# Nanobody variants against UPF0147 protein JW945_06065

The target was UPF0147 protein JW945_06065 from a Methanomicrobia archaeon.

Target sequence: MEPADKDEVVHRCIEMLDEILGDTTVPRNLRRSAGELKDQLLNDEESLAMRVASVISDFDDLSSNPNTPAHTRAQIWSIVSQLETISGED

Starting nanobody, numbered sequentially along the chain: QVQLVESGGGSVQAGGSLRLSCAASGKILRVLITGWFRQAPGKEREGVAALWTSDGGTYYADSVKGRFTVSLDNAKNTVYLQMNSLKPEDTALYYCAALVRVYDSSGRVIGRLYWGQGTQVTVSA

Predicted starting complex, target first:
Amino acid sequence: MEPADKDEVVHRCIEMLDEILGDTTVPRNLRRSAGELKDQLLNDEESLAMRVASVISDFDDLSSNPNTPAHTRAQIWSIVSQLETISGED
Amino acid sequence: QVQLVESGGGSVQAGGSLRLSCAASGKILRVLITGWFRQAPGKEREGVAALWTSDGGTYYADSVKGRFTVSLDNAKNTVYLQMNSLKPEDTALYYCAALVRVYDSSGRVIGRLYWGQGTQVTVSA
């Protein structure tokens, strides 16, 4: 995958996380988790591979909330798909 | 290392049923989210169904609601997709995926995302 294509996937992931973060129908702790994952993806001091690994490792924070709305489950599953496309071993 | 292996794909006539299986091999501490994606030729990959083990919550794409059911056998670490009332539009390569907790080489508990190689489903009119 070309570096520009990987950047596009990261941008899509950030957009999806921003949708969760800005949605007041989503529980506060779930919105906070989305923000933390976004910050991990934006961390310029780590390689892309390291940022993606950190997000996957911490994804439990977004996926373990019992009050997750149905529309947010759709968004979470879409983020999983995007993470797979850029989650390669270096 | 964990591997996901899909099976159960094939050709059926419209209105028919298939059950896809996705068996995980290797040591998994816990499945967090698991489910299915599909990709038809010339189309983007789309989410089909997913199951959250924390509360049993599910997601289904609008195009499959009422026809498809995702389920998990925890004892076998196997996720299923029961597909009923199949339509030609369901023709696609189906992939399973799982977000799981595992031990890394140092004994830490970490999250990992695993993805199957895909199984073809073809539904003829």
């Amino acid at each position: 995958m070309e570096p520009a294509d990987k950047d596009e996937v990261v941008h899509r992931c950030i957009e999806m996380l921003d949708e969760i973060l800005g949605d007041t129908t989503v529980p506060r702790n779930l919105r906070r988790s989305a923000g933390e994952l976004k910050d991990q993806l934006l961390n310029d001091e780590e390689s892309l591979a390291m940022r993606v690994a950190s997000v996957i490792s911490d994804f439990d924070d977004l996926s373990s909330n019992p009050n997750t709305p149905a529309h947010t489950r759709a968004q979470i599953w879409s983020i999983v798909s995007q993470l797979e496309t850029i989650s390669g071993e270096d | 290392q964990v591997q996901l292996v899909e099976s159960g794909g094939g050709s059926v006539q419209a209105g028919g049923s298939l059950r896809l299986s996705c068996a995980a091999s290797g040591k998994i501490l816990r499945v967090l989210i698991t489910g299915w994606f599909r990709q038809a030729p010339g189309k983007e990959r789309e989410g089909v169904a997913a199951l959250w083990t924390s509360d049993g919550g599910t997601y289904y794409a609008d195009s499959v609601k009422g026809r498809f059911t995702v389920s998990l056998d925890n004892a076998k670490n196997t996720v299923y997709l029961q597909m009923n009332s199949l339509k030609p539009e369901d023709t696609a390569l189906y992939y399973c995926a799982a977000l799981v907790r595992v031990y890394d080489s140092s004994g830490r508990v970490i999250g990992r995302l695993y993805w199957g190689q895909g199984t073809q489903v073809t539904v003829s009119a």

All structures and binding outcomes were predicted from modelled interfaces, and none was measured.

## Contacts along the target's Trp77 helix

Benchmarked against the incumbent (the best design so far, here the starting nanobody), the Ile33 to Val variant ranked far lower for predicted binding. In CDR1, Ile33 had rested against target Ser63 and Trp77, whereas the variant could not be placed reliably on the target. Valine is one carbon shorter, which suggests that the reach of isoleucine mattered.

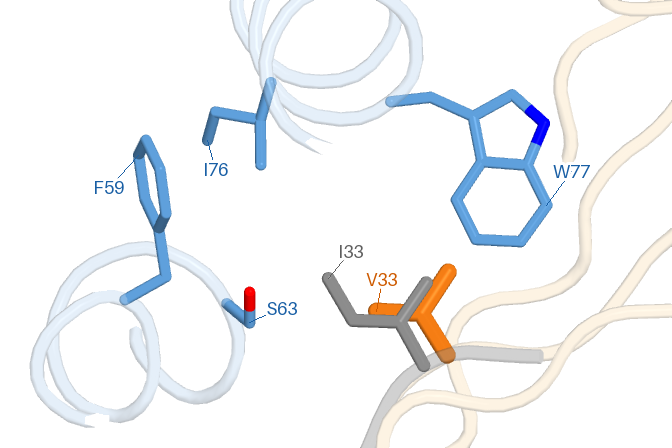
Ile33 to Val near target Phe59, Ser63, Ile76 and Trp77, with the old side chain in gray, the new one in orange and target residues in blue. In every panel, a dashed line is a polar contact in that particular model; the description keeps to bonds found in a majority of the models.

Swapped into the incumbent, Gly35 to Trp was predicted to impair binding severely. This CDR1 glycine had only grazed target Trp77, and the variant gave no dependable model of the complex. A large indole probably competed for the space that the target's own tryptophan occupied.

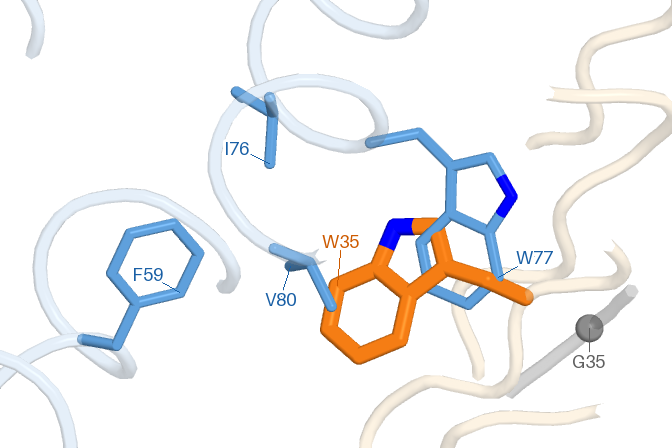
Gly35 to Trp, laid onto the earlier design's pose, near target Phe59, Ile76, Trp77 and Val80.

Computationally, the binder carrying Ala97 to Trp bound very unfavorably compared with the incumbent. The methyl group of Ala97, at the base of CDR3, had lain against target Trp77. With tryptophan there the binding arrangement became uncertain, plausibly because the site had room only for a small side chain.

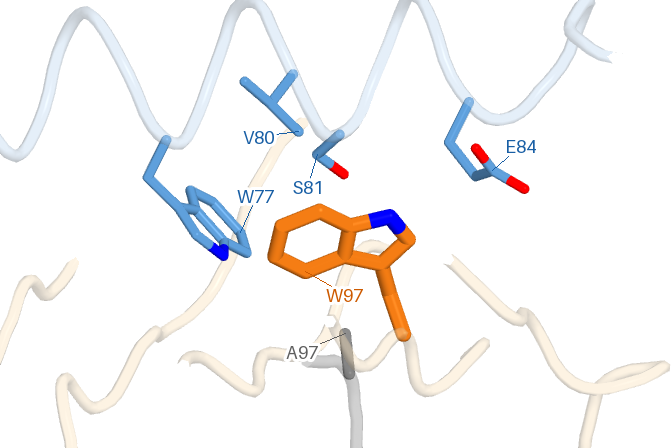
Ala97 to Trp near target Trp77, Val80, Ser81 and Glu84.

Relative to the incumbent, Leu113 to Tyr made the predicted interaction much weaker. This CDR3 leucine had packed against target Ile56, Val80 and Glu84, but no trustworthy pose emerged for the variant. A longer, rigid ring may have fitted poorly where a branched aliphatic chain had sat.

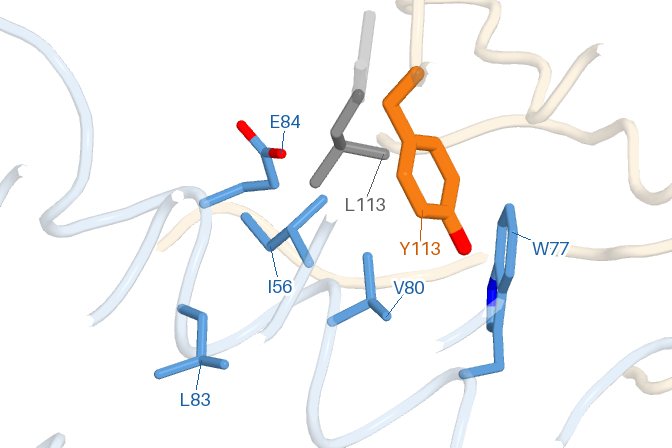
Leu113 to Tyr near target Ile56, Trp77, Val80, Leu83 and Glu84.

Ala50 to Thr was predicted to be highly detrimental to binding relative to the incumbent. Ala50 in CDR2 had also bordered target Trp77, and the threonine variant lacked a well-defined placement. Even an added methyl and hydroxyl appeared to be too much beside that ring, so the starting design remained the incumbent.

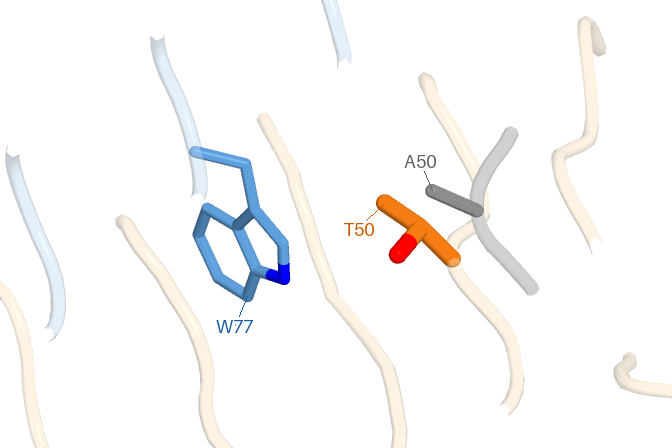
Ala50 to Thr beside target Trp77.

## CDR3 and the target's Ile56 to Asp60 stretch

With Leu99 changed to Ile, the modelled interaction was reinforced, and this variant became the incumbent. Both side chains at this CDR3 position packed against target Phe59. Elsewhere, binder Ile33 gained contact with target Phe59, binder Leu113 reached target Leu83, and binder Ser54 formed a hydrogen bond to the backbone of target Ser63. Binder Arg101 lost its packing against target Asp60 but kept the salt bridge. Moving the branch point closer to the backbone may have let the neighboring side chains settle more snugly.

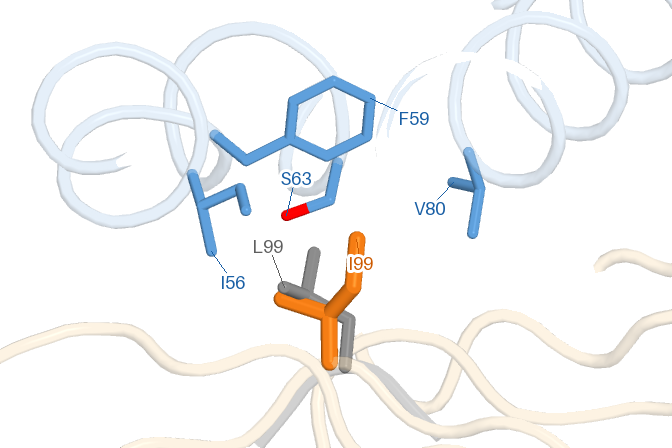
Leu99 to Ile near target Ile56, Phe59, Ser63 and Val80.

Benchmarked against the new incumbent, the Ile99 to Arg variant ranked far lower for predicted binding. Isoleucine had offered a nonpolar surface to target Phe59, while arginine left the complex without a reliable model. A long, charged side chain was probably ill suited to a site that had accommodated both leucine and isoleucine.

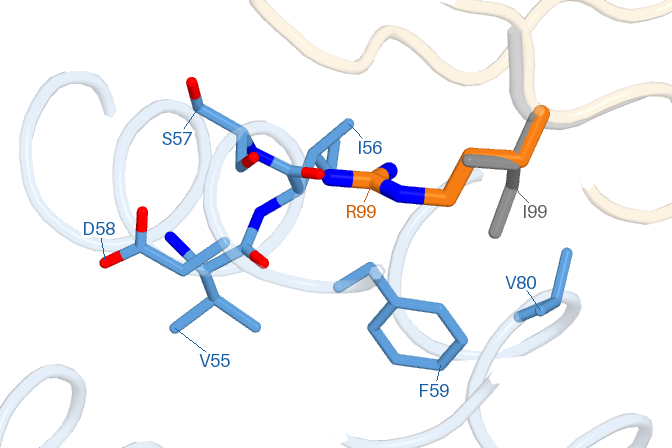
Ile99 to Arg, laid onto the earlier design's pose, near target Val55, Ile56, Ser57, Asp58, Phe59 and Val80.

Swapped into the incumbent, Gly111 to Ser impaired predicted binding. The backbone of this CDR3 glycine had formed a hydrogen bond to target Ser57. Serine lost that bond and only brushed target Ile56, Ser57 and Asp60. The bond may have required the close approach or backbone flexibility that glycine allows.

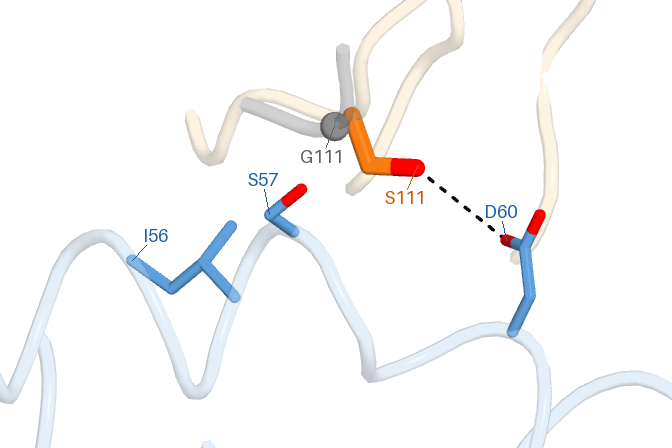
Gly111 to Ser near target Ile56, Ser57 and Asp60.

Computationally, the binder carrying Ile110 to Leu bound unfavorably compared with the incumbent. Both residues made only marginal contact with target Ser57 from CDR3, so the contacts did not explain the difference.

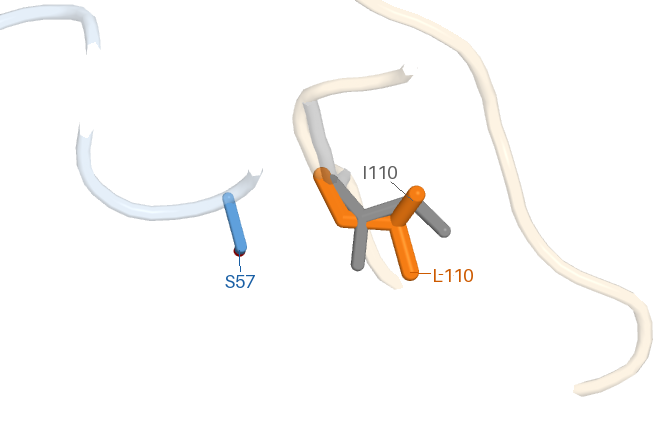
Ile110 to Leu beside target Ser57.

## CDR1 and CDR2 near target Ser63, Arg73 and Trp77

Relative to the incumbent, Thr34 to Tyr made the predicted interaction much weaker. Thr34 in CDR1 had scarcely touched target Trp77, and the variant could not be positioned with confidence. The bulky ring may have disturbed the nanobody's own packing next to this part of the interface.

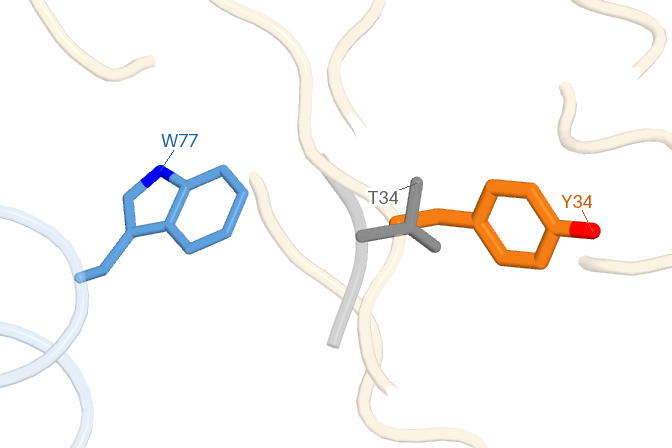
Thr34 to Tyr near target Trp77.

Trp52 to Phe was predicted to be beneficial for binding relative to the incumbent, and it was carried forward alongside Ile99. In CDR2, phenylalanine kept tryptophan's contacts with target Ser63, Arg73 and Ile76. Binder Ser54 exchanged its hydrogen bond to target Ser63 for packing against target Ser64, and binder Leu113 lost contact with target Val80. The smaller ring may have fitted the same site more easily, although the contacts alone did not account for the gain.

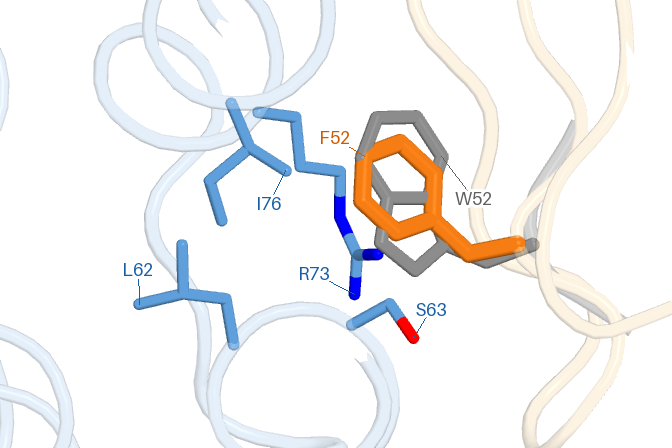
Trp52 to Phe near target Leu62, Ser63, Arg73 and Ile76.

With Asp55 changed to Tyr, the modelled interaction was essentially undisturbed, and the incumbent was retained. Asp55 in CDR2 had touched target Pro66 and formed a salt bridge with target Arg73. Tyrosine gave up the bridge but spread across target Ser64, Asn65 and Pro66, while the backbone of binder Thr58 gained a hydrogen bond to target Arg73. These gains plausibly offset the lost charge pair.

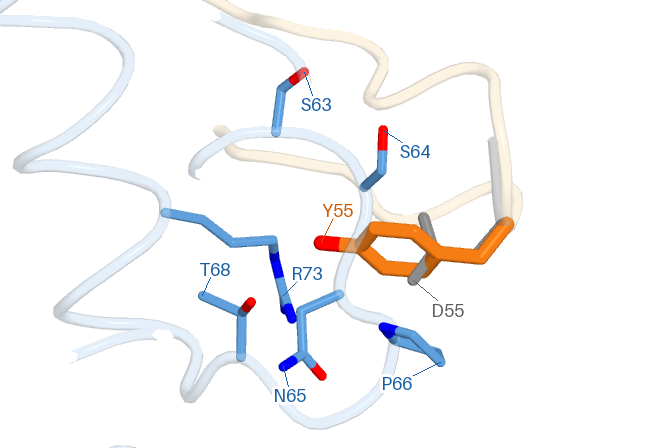
Asp55 to Tyr near target Ser63, Ser64, Asn65, Pro66, Thr68 and Arg73.

## The surroundings of target Ile56, Ser57 and Asp60

Benchmarked against the incumbent, the Gly111 to Gln variant ranked lower for predicted binding. Glutamine packed against target Ile56 and Ser57 but lacked glycine's backbone hydrogen bond to Ser57. Hydrogen bonds from binder Arg101 to the backbone of target Ser57 and from binder Arg45 to target Thr85 also disappeared. The added packing apparently did not repay these losses.

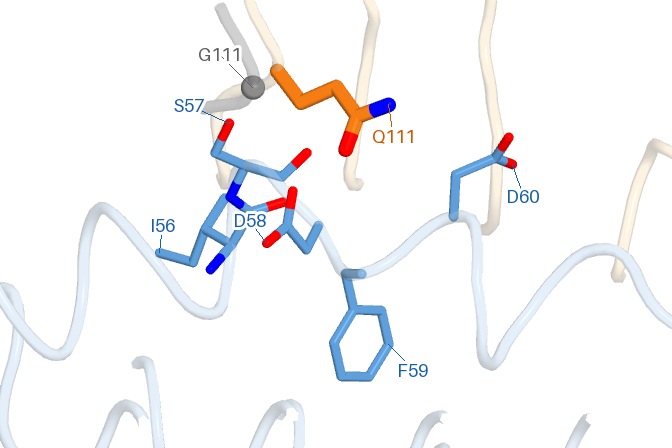
Gly111 to Gln near target Ile56, Ser57, Asp58, Phe59 and Asp60.

Swapped into the incumbent, Arg30 to Lys did not appreciably alter predicted binding and was not kept. Arg30 in CDR1 had formed a salt bridge with target Asp60, whereas lysine made no persistent contact. That bridge seemed to contribute little, perhaps because binder Arg101 paired with the same aspartate.

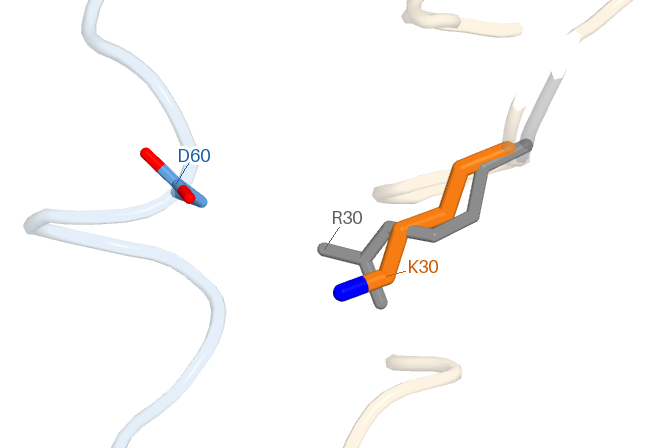
Arg30 to Lys near target Asp60.

Computationally, the binder carrying Gly111 to Leu bound very unfavorably compared with the incumbent. Leucine contacted target Ile56, Ser57, Phe59 and Asp60, but the hydrogen bonds from binder positions 111 and 101 to target Ser57 were both lost. Serine, glutamine and leucine had each removed glycine's bond, suggesting that a side chain here kept the loop from seating closely.

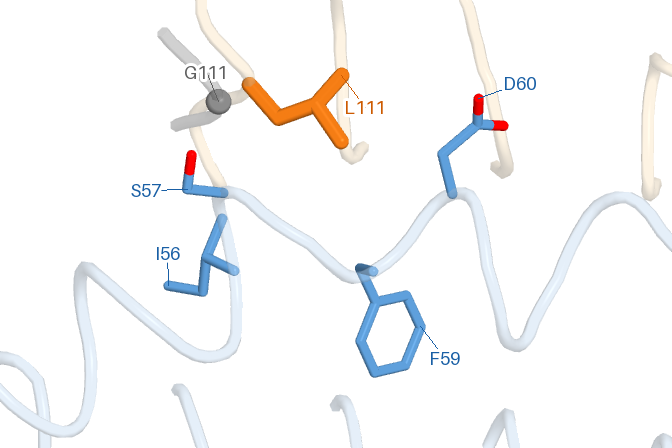
Gly111 to Leu near target Ile56, Ser57, Phe59 and Asp60.

Relative to the incumbent, Leu113 to Phe made the predicted interaction much weaker. Phenylalanine kept leucine's contacts with target Ile56 and Leu83, lost Glu84, and added Phe59 and Val80. Binder Ala97 and Ile99 gained packing against target Trp77 and Val80, respectively. However, binder Ile33 lost target Phe59, and the hydrogen bonds from binder Arg45 to target Thr85 and from binder Arg101 to target Ser57 were broken. Since tyrosine had also fared badly, ring size or shape was a likelier cause than polarity.

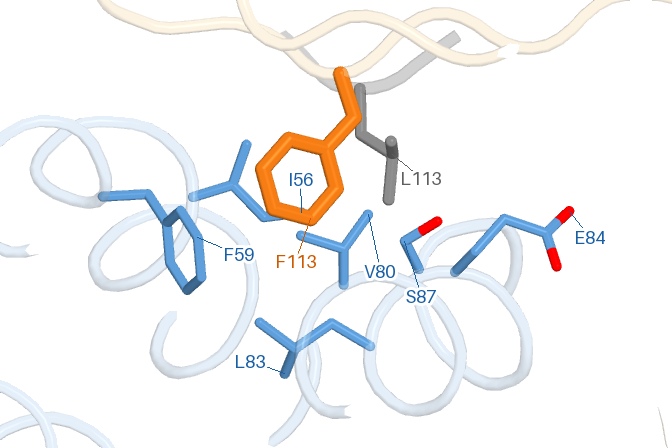
Leu113 to Phe near target Ile56, Phe59, Val80, Leu83, Glu84 and Ser87.

## The resulting design

The best design combined Leu99 to Ile with Trp52 to Phe. It ranked far above the starting nanobody for predicted binding, and its interface was modelled with confidence.

Final sequence: QVQLVESGGGSVQAGGSLRLSCAASGKILRVLITGWFRQAPGKEREGVAALFTSDGGTYYADSVKGRFTVSLDNAKNTVYLQMNSLKPEDTALYYCAAIVRVYDSSGRVIGRLYWGQGTQVTVSA

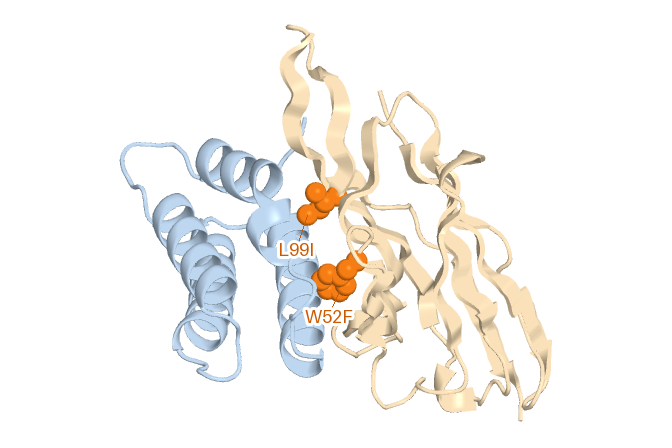
The whole final complex, with the target in pale blue, the binder in pale orange and the side chains that differ from the start as orange spheres.

## What the target wants from a binder

The predictions favored a close-fitting enclosure for target Trp77, formed by binder Ile33, Phe37, Ala50 and Tyr59, with backbone hydrogen bonds from binder Trp36 and Ala49. Position 33 needed the length of isoleucine, while Thr34, Gly35, Ala50 and Ala97 were each preferred to the larger residue tried.

Across target Ile56, Phe59 and Leu83, the models favored branched aliphatic side chains: isoleucine at binder position 99 and leucine at 113. At position 52, phenylalanine suited target Ser63, Arg73 and Ile76 better than tryptophan. In CDR3, Gly111 was favored, with its backbone bonded to target Ser57, and Ile110 was preferred to leucine for reasons that remained unclear.

Binder Arg101 paired with target Asp60 and binder Arg45 with target Glu84, although neither arginine was varied. The salt bridges from binder Arg30 and Asp55 could each be given up with little predicted change. The predictions argued against added bulk around target Trp77, arginine at binder position 99, aromatic rings at 113, and side chains at 111, even where the substitution brought more contact.